# Shaping a nanobody against a bacterial killer protein

The starting design is a nanobody that sits across the strands and neighbouring loops of its target, a bacterial killer protein.

Target: MIKCFHHKGLELFFTTGNKTGIKPHHAITLKTQLDAMHAAESIDDLNTPASWQLLQLTGDLSGFWSVNVSGNWRLIFRYIENHIELIDYLDYRLPKLQENAEHFISYPY

Starting nanobody: QVQLQESGGGLVQPGGSLRLSCAASGFTFDDNVMYWVRQAPEKGLEWVSTINYDGSFTYYKDSVKGRFTVSRDNAKNTLYLQMNSLKPEDAAQYYCATYLRLGSIRDYRGQGTQVTVSS

Computed backbone of the complex, before any changes:
């Protein structure tokens, strides 16, 4: 169950369908992912489909997870006691997000 | 510079009360969700409570619900945790925390304050 968002534009989209705070071509994927997060009974419910590339983050983002939206865009969120909190929606190509990219790639490919 | 400074821990008897404080600076406090986590010896970090930016919405771990109250004073940039009816299992290092996108994207925690419950 989703409890709160960090990203205000994404929250507006989830609660109202208003797309002004997201990329419009992500809308179908984001809705599918957010609906799955809201309905999730365990973190493993987000491990399918494989295209979402569910990853547990480490270091300064310990307790957070990510799924791939499209291209370089990801959702990151905190997972705690079957609740999902602090959902953020970001492009990891941005310079400050690239500093955290190593957290998304915590294993050899 | 993000700073979170917890205080108000100490030694209490079972059934006792403590009020923890967290002084925050270096970010816009009233725009951000705040939360409490704790860590007991030989255990990982355990979430305790979350409060939204204006205090209108609060969540609690089931084992503390009805005993603990999270609150905030946005004029003083301070987060609080009122802990009543303390039990030995509540003994832990308590941290306040927030997720920010300042320079780096990270979860910030303070140094913590120790809560000890013993007879």
């Amino acid at each position: 169950m989703i409890k709160c968002f960090h990203h205000k534009g994404l929250e507006l989209f989830f609660t109202t369908g208003n797309k002004t705070g997201i990329k419009p071509h992500h809308a179908i994927t984001l809705k599918t992912q957010l609906d799955a997060m809201h309905a999730a009974e365990s973190i493993d419910d987000l491990n399918t489909p494989a295209s979402w590339q569910l990853l547990q983050l480490t270091g300064d983002l310990s307790g957070f997870w990510s799924v791939n939206v499209s291209g370089n865009w990801r959702l990151i969120f905190r997972y705690i006691e079957n609740h999902i909190e602090l959902i953020d929606y970001l492009d990891y190509r941005l310079p400050k997000l690239q500093e955290n990219a190593e957290h998304f790639i915590s294993y050899p490919y | 510079q993000v700073q979170l400074q917890e205080s108000g821990g100490g030694l209490v008897q079972p059934g006792g009360s403590l009020r923890l404080s967290c002084a925050a600076s270096g970010f816009t406090f009233d725009d951000n969700v705040m939360y409490w986590v704790r860590q007991a010896p030989e255990k990982g970090l355990e979430w305790v409570s979350t409060i939204n930016y204006d205090g209108s919405f609060t969540y609690y771990k089931d084992s503390v619900k009805g005993r603990f109250t999270v609150s905030r004073d946005n004029a003083k940039n301070t987060l609080y945790l009122q802990m009543n009816s303390l039990k030995p299992e509540d003994a832990a290092q308590y941290y306040c925390a927030t997720y920010l996108r300042l320079g780096s994207i990270r979860d910030y925690r303070g140094q913590g304050t120790q809560v000890t419950v013993s007879s």

Every structure here is computed, and every binding outcome is a prediction from a modelled interface, not a measurement. Numbering runs sequentially along each chain, without an antibody scheme, and residues are the nanobody's unless marked as the target's.

In CDR3, Y99 nestles among target H6, L61, F64, I76 and D88, while R101 and R106 form salt bridges with target D88 and D60, respectively. From CDR1, V33 and Y35 cover target L86. CDR2 reaches target K3 and E85, and framework residues W47 and K61 meet target E81. Each round mutates the parent sequence, meaning the best design so far.

## Round 1: R101H+D107L

What R101H+D107L does, basically, is sharply reduce predicted binding. R101 pairs with target D88, and D107 lies against target F64. Histidine, shorter and mostly neutral, probably cannot keep that salt bridge, but the variant's placement is uncertain and either mutation could be responsible. The parent sequence stays.

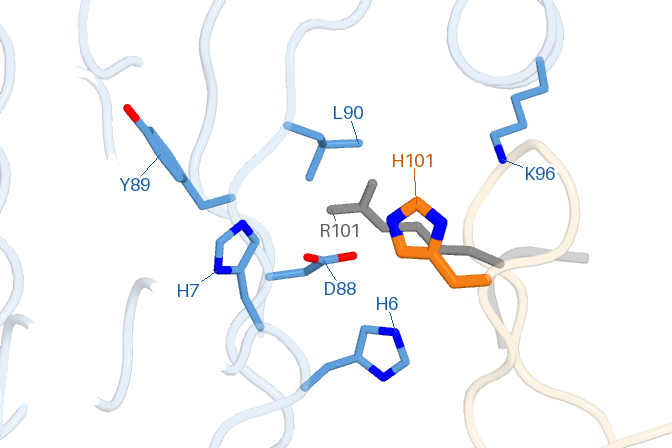
R101H overlaid on the parent pose near target D88, Y89 and L90, with the old side chain gray, the new one orange and target residues blue. The close-ups each come from a single predicted structure, whose polar contacts are dashed; the discussion ignores those that don't recur across predictions.

## Round 2: L102Y

Applied to the parent sequence, L102Y is predicted to be roughly binding-neutral. Neither leucine nor tyrosine makes lasting contact with the target from this CDR3 position, which may explain the indifference. The parent sequence keeps leucine.

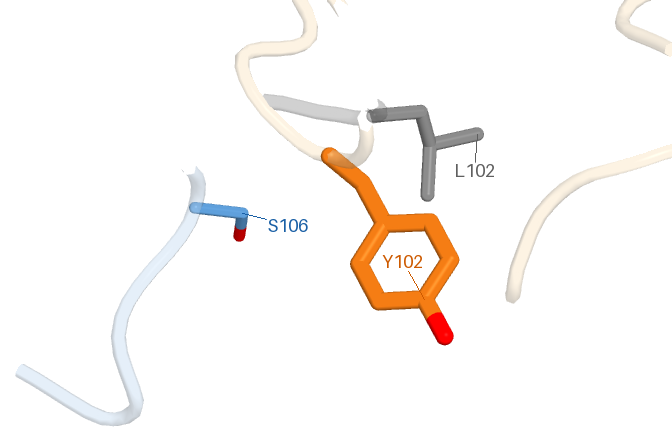
L102Y shown with target S106.

## Round 3: Y35L+R106K+D107E

For the Y35L+R106K+D107E variant, predicted binding strength shrinks greatly, and it is dropped. Y35 normally rests on target R78 and L86, and leucine lacks its broad ring. The CDR3 mutations preserve charge but alter reach near target D60. With no dependable new pose, these effects cannot be separated.

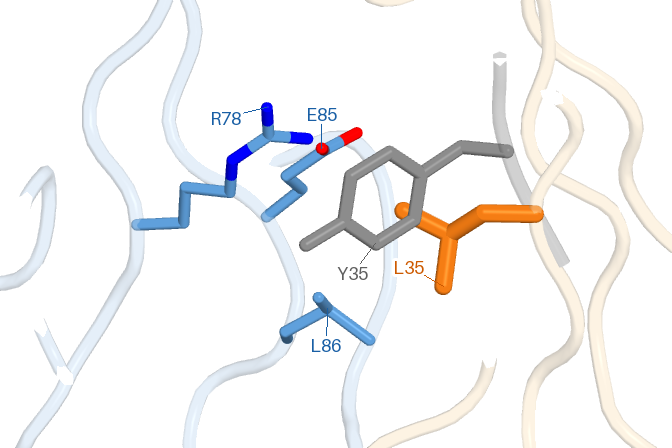
Y35L beside target R78, E85 and L86.

## Round 4: Y59Q+Y99Q

What Y59Q+Y99Q does is cut predicted binding severely. Y59 leans on target K3, while Y99 fills a largely hydrophobic patch and hydrogen-bonds to target D88. Flexible, polar glutamine plausibly replaces such rings poorly, though its contacts are unresolved. Both tyrosines stay.

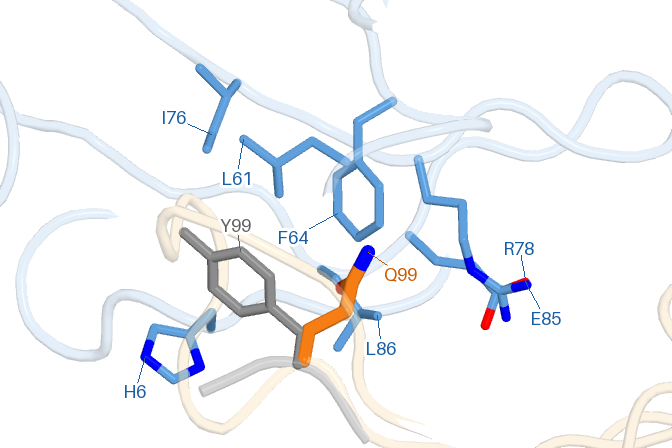
Y99Q overlaid on the parent pose among target H6, L61, F64 and I76.

## Round 5: R106N+D107R

Applied to the parent sequence, R106N+D107R strongly disfavors modelled binding and is discarded. Both original residues hold target D60, R106 by charge and D107 through a backbone hydrogen bond. Asparagine cannot form a salt bridge, and arginine next door apparently fails to compensate, although the new arrangement is unclear.

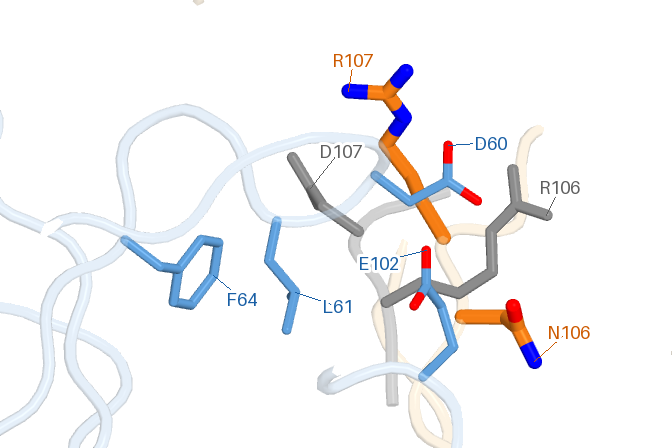
R106N and D107R near target D60, L61 and F64.

## Round 6: Y53F+G103E

For the Y53F+G103E variant, expected binding strength shrinks. Y53 in CDR2 only grazes target K8, as G103 in CDR3 does target K96. Such faint contacts do not explain the loss, and the variant cannot be placed reliably. Neither mutation is kept.

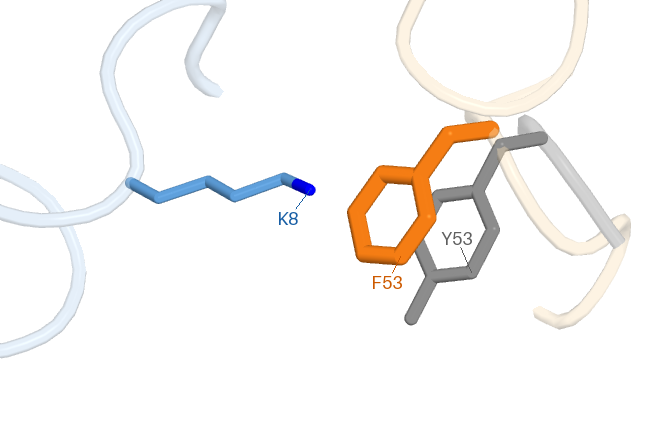
Y53F beside target K8.

## Round 7: N32G+T50N

What N32G+T50N does is greatly weaken predicted binding, so the parent sequence stands. N32 in CDR1 just brushes target H6, whereas T50 in CDR2 hydrogen-bonds to target E85. The new contacts are uncertain, but asparagine might misalign that bond, or glycine might loosen CDR1.

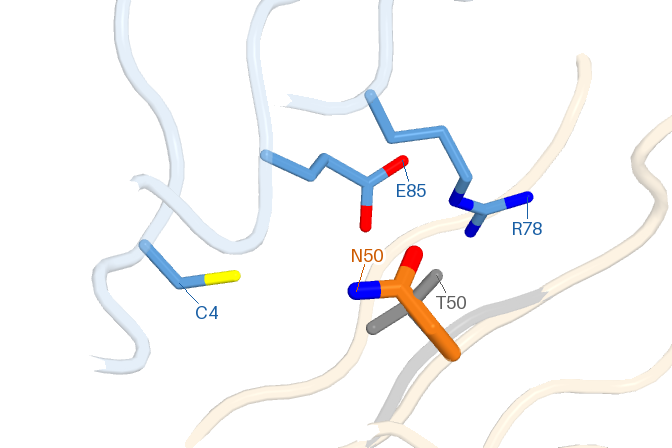
T50N overlaid on the parent pose near target C4, R78 and E85.

## Round 8: G103A+S104D+R106I

Applied to the parent sequence, G103A+S104D+R106I heavily disfavors computed binding and is set aside. G103 and S104 only skim the target, but R106 pairs with target D60. Removing a positive charge and adding a negative one near that aspartate could be costly, though no trustworthy pose confirms it.

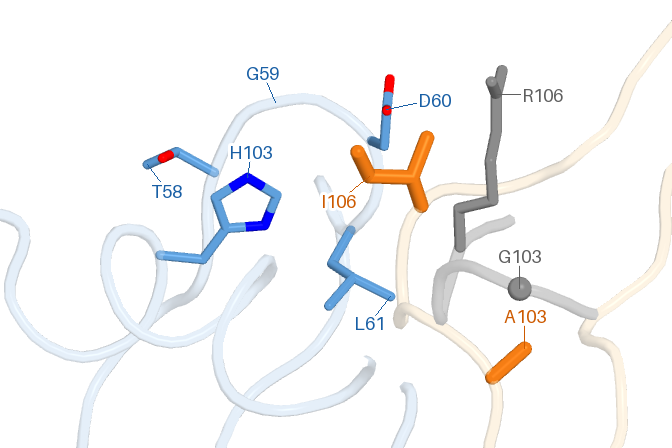
G103A and R106I overlaid on the parent pose near target D60, L61 and H103.

## Round 9: R101H+I105S+D107M

For the R101H+I105S+D107M variant, predicted binding strength falls steeply, and nothing carries forward. R101 and D107 are again replaced, and small, polar serine displaces I105, which rests against target L61 and L97. Lost charge pairing and hydrophobic cover are plausible causes, but the geometry is unresolved.

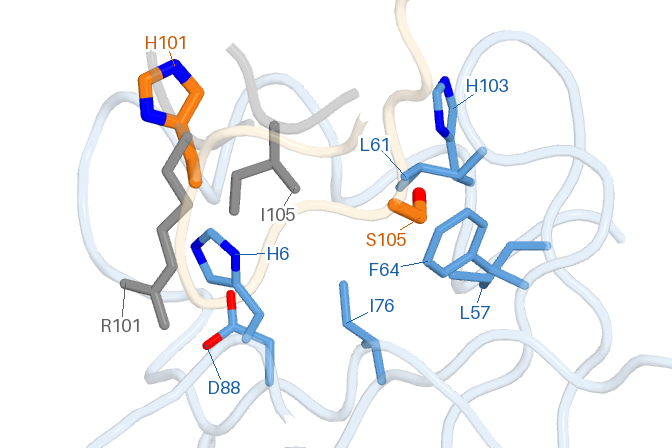
R101H and I105S overlaid on the parent pose near target L61, F64 and D88.

## Round 10: D107N

What D107N does, basically, is reduce predicted binding, so aspartate stays. Asparagine could in principle keep both the backbone bond to target D60 and the contact with target F64, yet the variant finds no convincing placement. The contacts do not explain this; perhaps the charge helps organize CDR3.

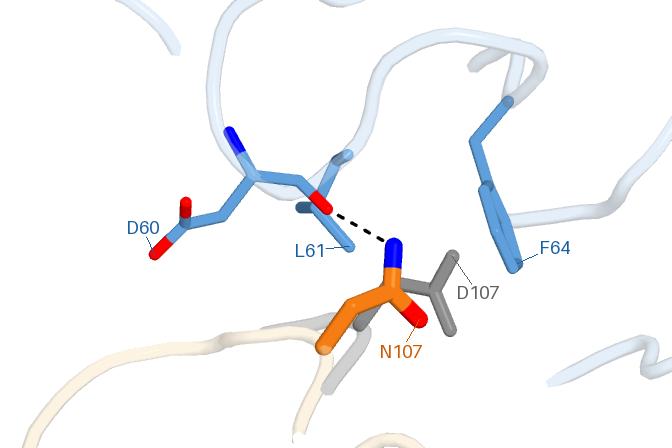
D107N beside target D60, L61 and F64.

## Round 11: Y35D+Y99L+D107W

Applied to the parent sequence, Y35D+Y99L+D107W disfavors predicted binding and is not adopted. It removes the rings lying on target L86 and I76 and adds bulk near target F64, which may spoil the fit. Without a reliable pose, it is unclear why this costs less than some gentler combinations.

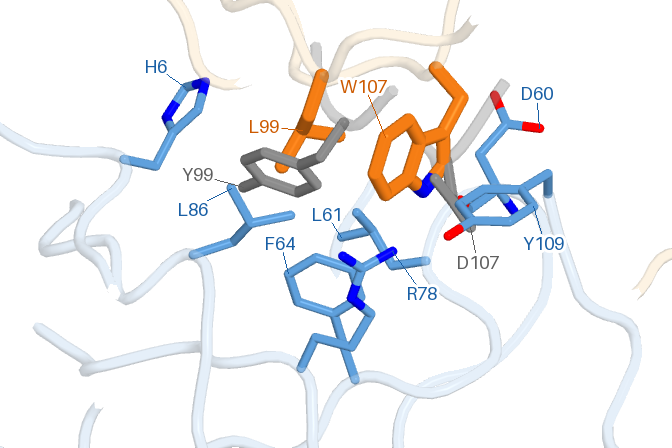
Y99L and D107W among target H6, D60, L61 and F64.

## Round 12: I105E+D107I

For the I105E+D107I variant, modelled binding strength drops sharply, leaving the parent sequence in place. The new contacts are undetermined, but charged glutamate seems ill suited to the target leucines that I105 covers. Losing D107 may also contribute.

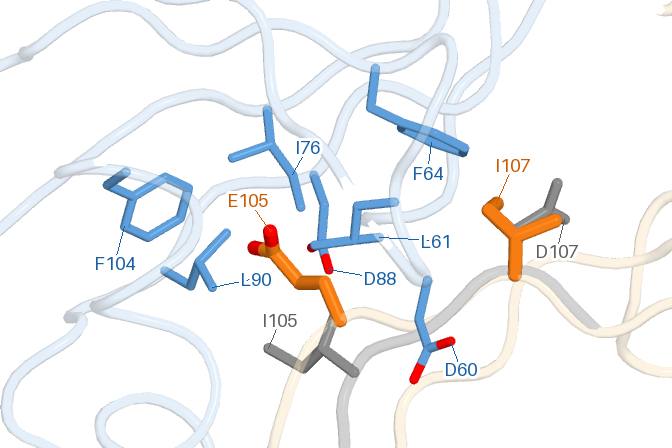
I105E and D107I overlaid on the parent pose near target D60, L61 and F64.

## Round 13: R106L+D107L

What R106L+D107L does is greatly lower expected binding, and it too is dropped. The charged pair that engages target D60 becomes wholly nonpolar, with no clear docking position. Leucine offers that carboxylate no partner, a likely part of the cost.

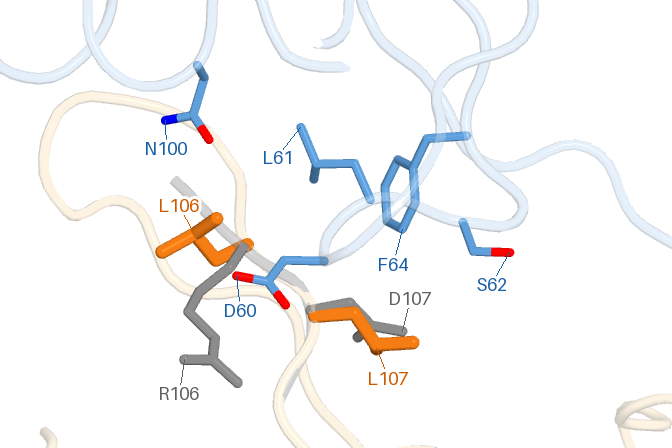
R106L and D107L overlaid on the parent pose near target D60, L61, S62 and F64.

## Round 14: G103P

Applied to the parent sequence, G103P favors predicted binding. A glancing contact with target K96 gives way to an equally light one with target E99, which hardly accounts for the gain. Proline restricts the backbone and may hold CDR3 in a useful shape. This variant becomes the parent sequence.

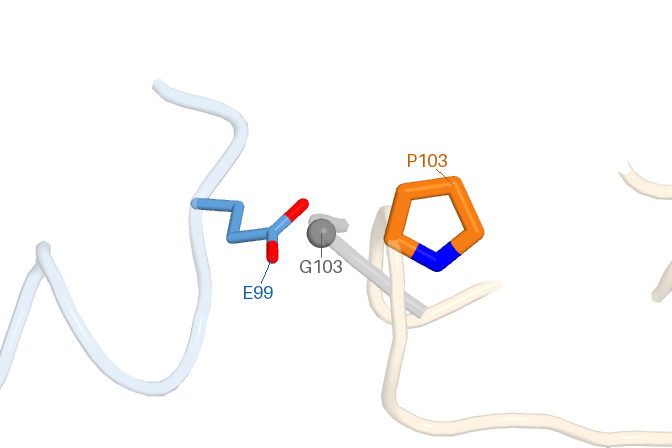
G103P beside target E99.

## Round 15: Y35F+F57I

For the Y35F+F57I variant, predicted binding strength shrinks drastically. In the parent sequence, Y35 meets target R78 and L86, and F57 in CDR2 lies along target K3. The missing hydroxyl at 35 or the missing ring at 57 could matter, but the pose is too doubtful to tell. Neither mutation is retained.

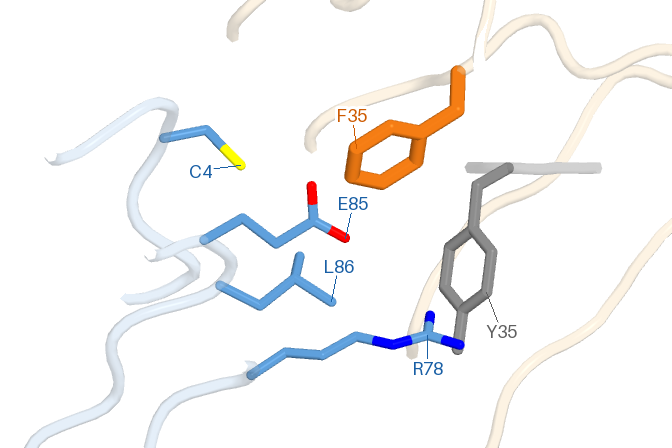
Y35F among target C4, R78, E85 and L86.

## Round 16: S104R+R106K

What S104R+R106K does, basically, is boost predicted binding. S104 only brushes target E99 and N100, whereas R104 forms a salt bridge with target D60. K106 still touches that aspartate but lacks the bridge R106 makes. The extra positive charge plausibly suits this acidic spot, though neither mutation is tested alone. Both join G103P in the parent sequence.

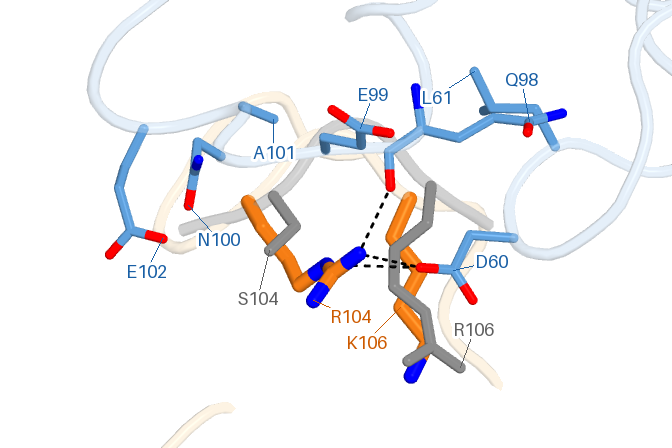
S104R and R106K near target D60, L61, E99 and N100.

## Round 17: F57S+Y59W+L102Y

Applied to the parent sequence, F57S+Y59W+L102Y favors modelled binding, and all three mutations carry forward. Y59 by now touches target K3 and hydrogen-bonds to target E85. The larger W59 keeps both interactions and spreads over target C4, H83 and E85. W47 also gains contact with target H83, and T50 settles against target E85.

Meanwhile, S57 gives up the contact with target K3, Y102 loses leucine's faint touch on target E102, and Y53 leaves target K8. Tryptophan's broader footprint is an attractive explanation, but the credit belongs to the combination.

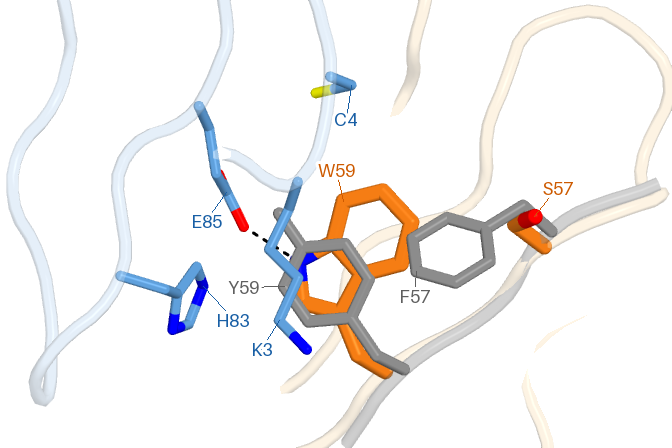
Y59W and F57S beside target K3, C4, H83 and E85.

## The resulting design: F57S+Y59W+L102Y+G103P+S104R+R106K

The best design combines rounds 14, 16 and 17. It is predicted to bind far better than the start, with moderate confidence in its modelled interface.

Final nanobody: QVQLQESGGGLVQPGGSLRLSCAASGFTFDDNVMYWVRQAPEKGLEWVSTINYDGSSTWYKDSVKGRFTVSRDNAKNTLYLQMNSLKPEDAAQYYCATYLRYPRIKDYRGQGTQVTVSS

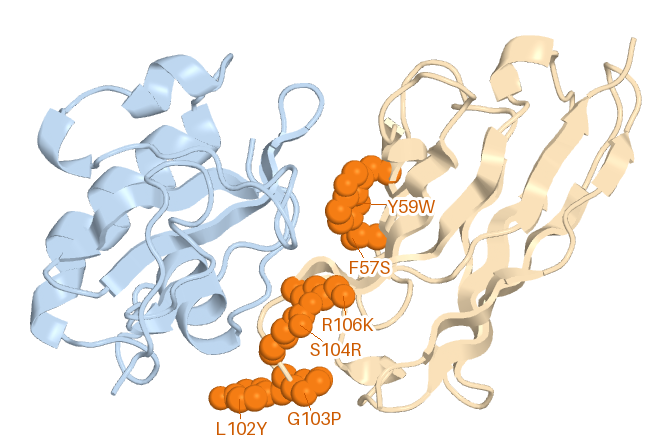
The whole final complex, with the target pale blue, the nanobody pale orange and side chains that differ from the start as orange spheres.

## What this target wants from a binder

The predictions favor aromatic and nonpolar cover over the target's strands and adjoining loops: Y99 against target F64 and I76, V33 and Y35 over target L86, I105 on target L61, and broad rings at W47 and W59 around target H83.

They also favor complementary charges around that core. R101 pairs with target D88, R104 with target D60, K61 with target E81, and D31 with target K8, while T50 and W59 hydrogen-bond to target E85. Within CDR3, single mutations support proline over glycine at 103 and aspartate over asparagine at 107.

Designs are predicted to fare worse when they replace Y35, Y99, R101 or I105, or remove the positive charge at 106, although that evidence comes entirely from combined mutations. The clearest thing to avoid is replacing D107: every variant that does so loses predicted binding, even with asparagine as the only change.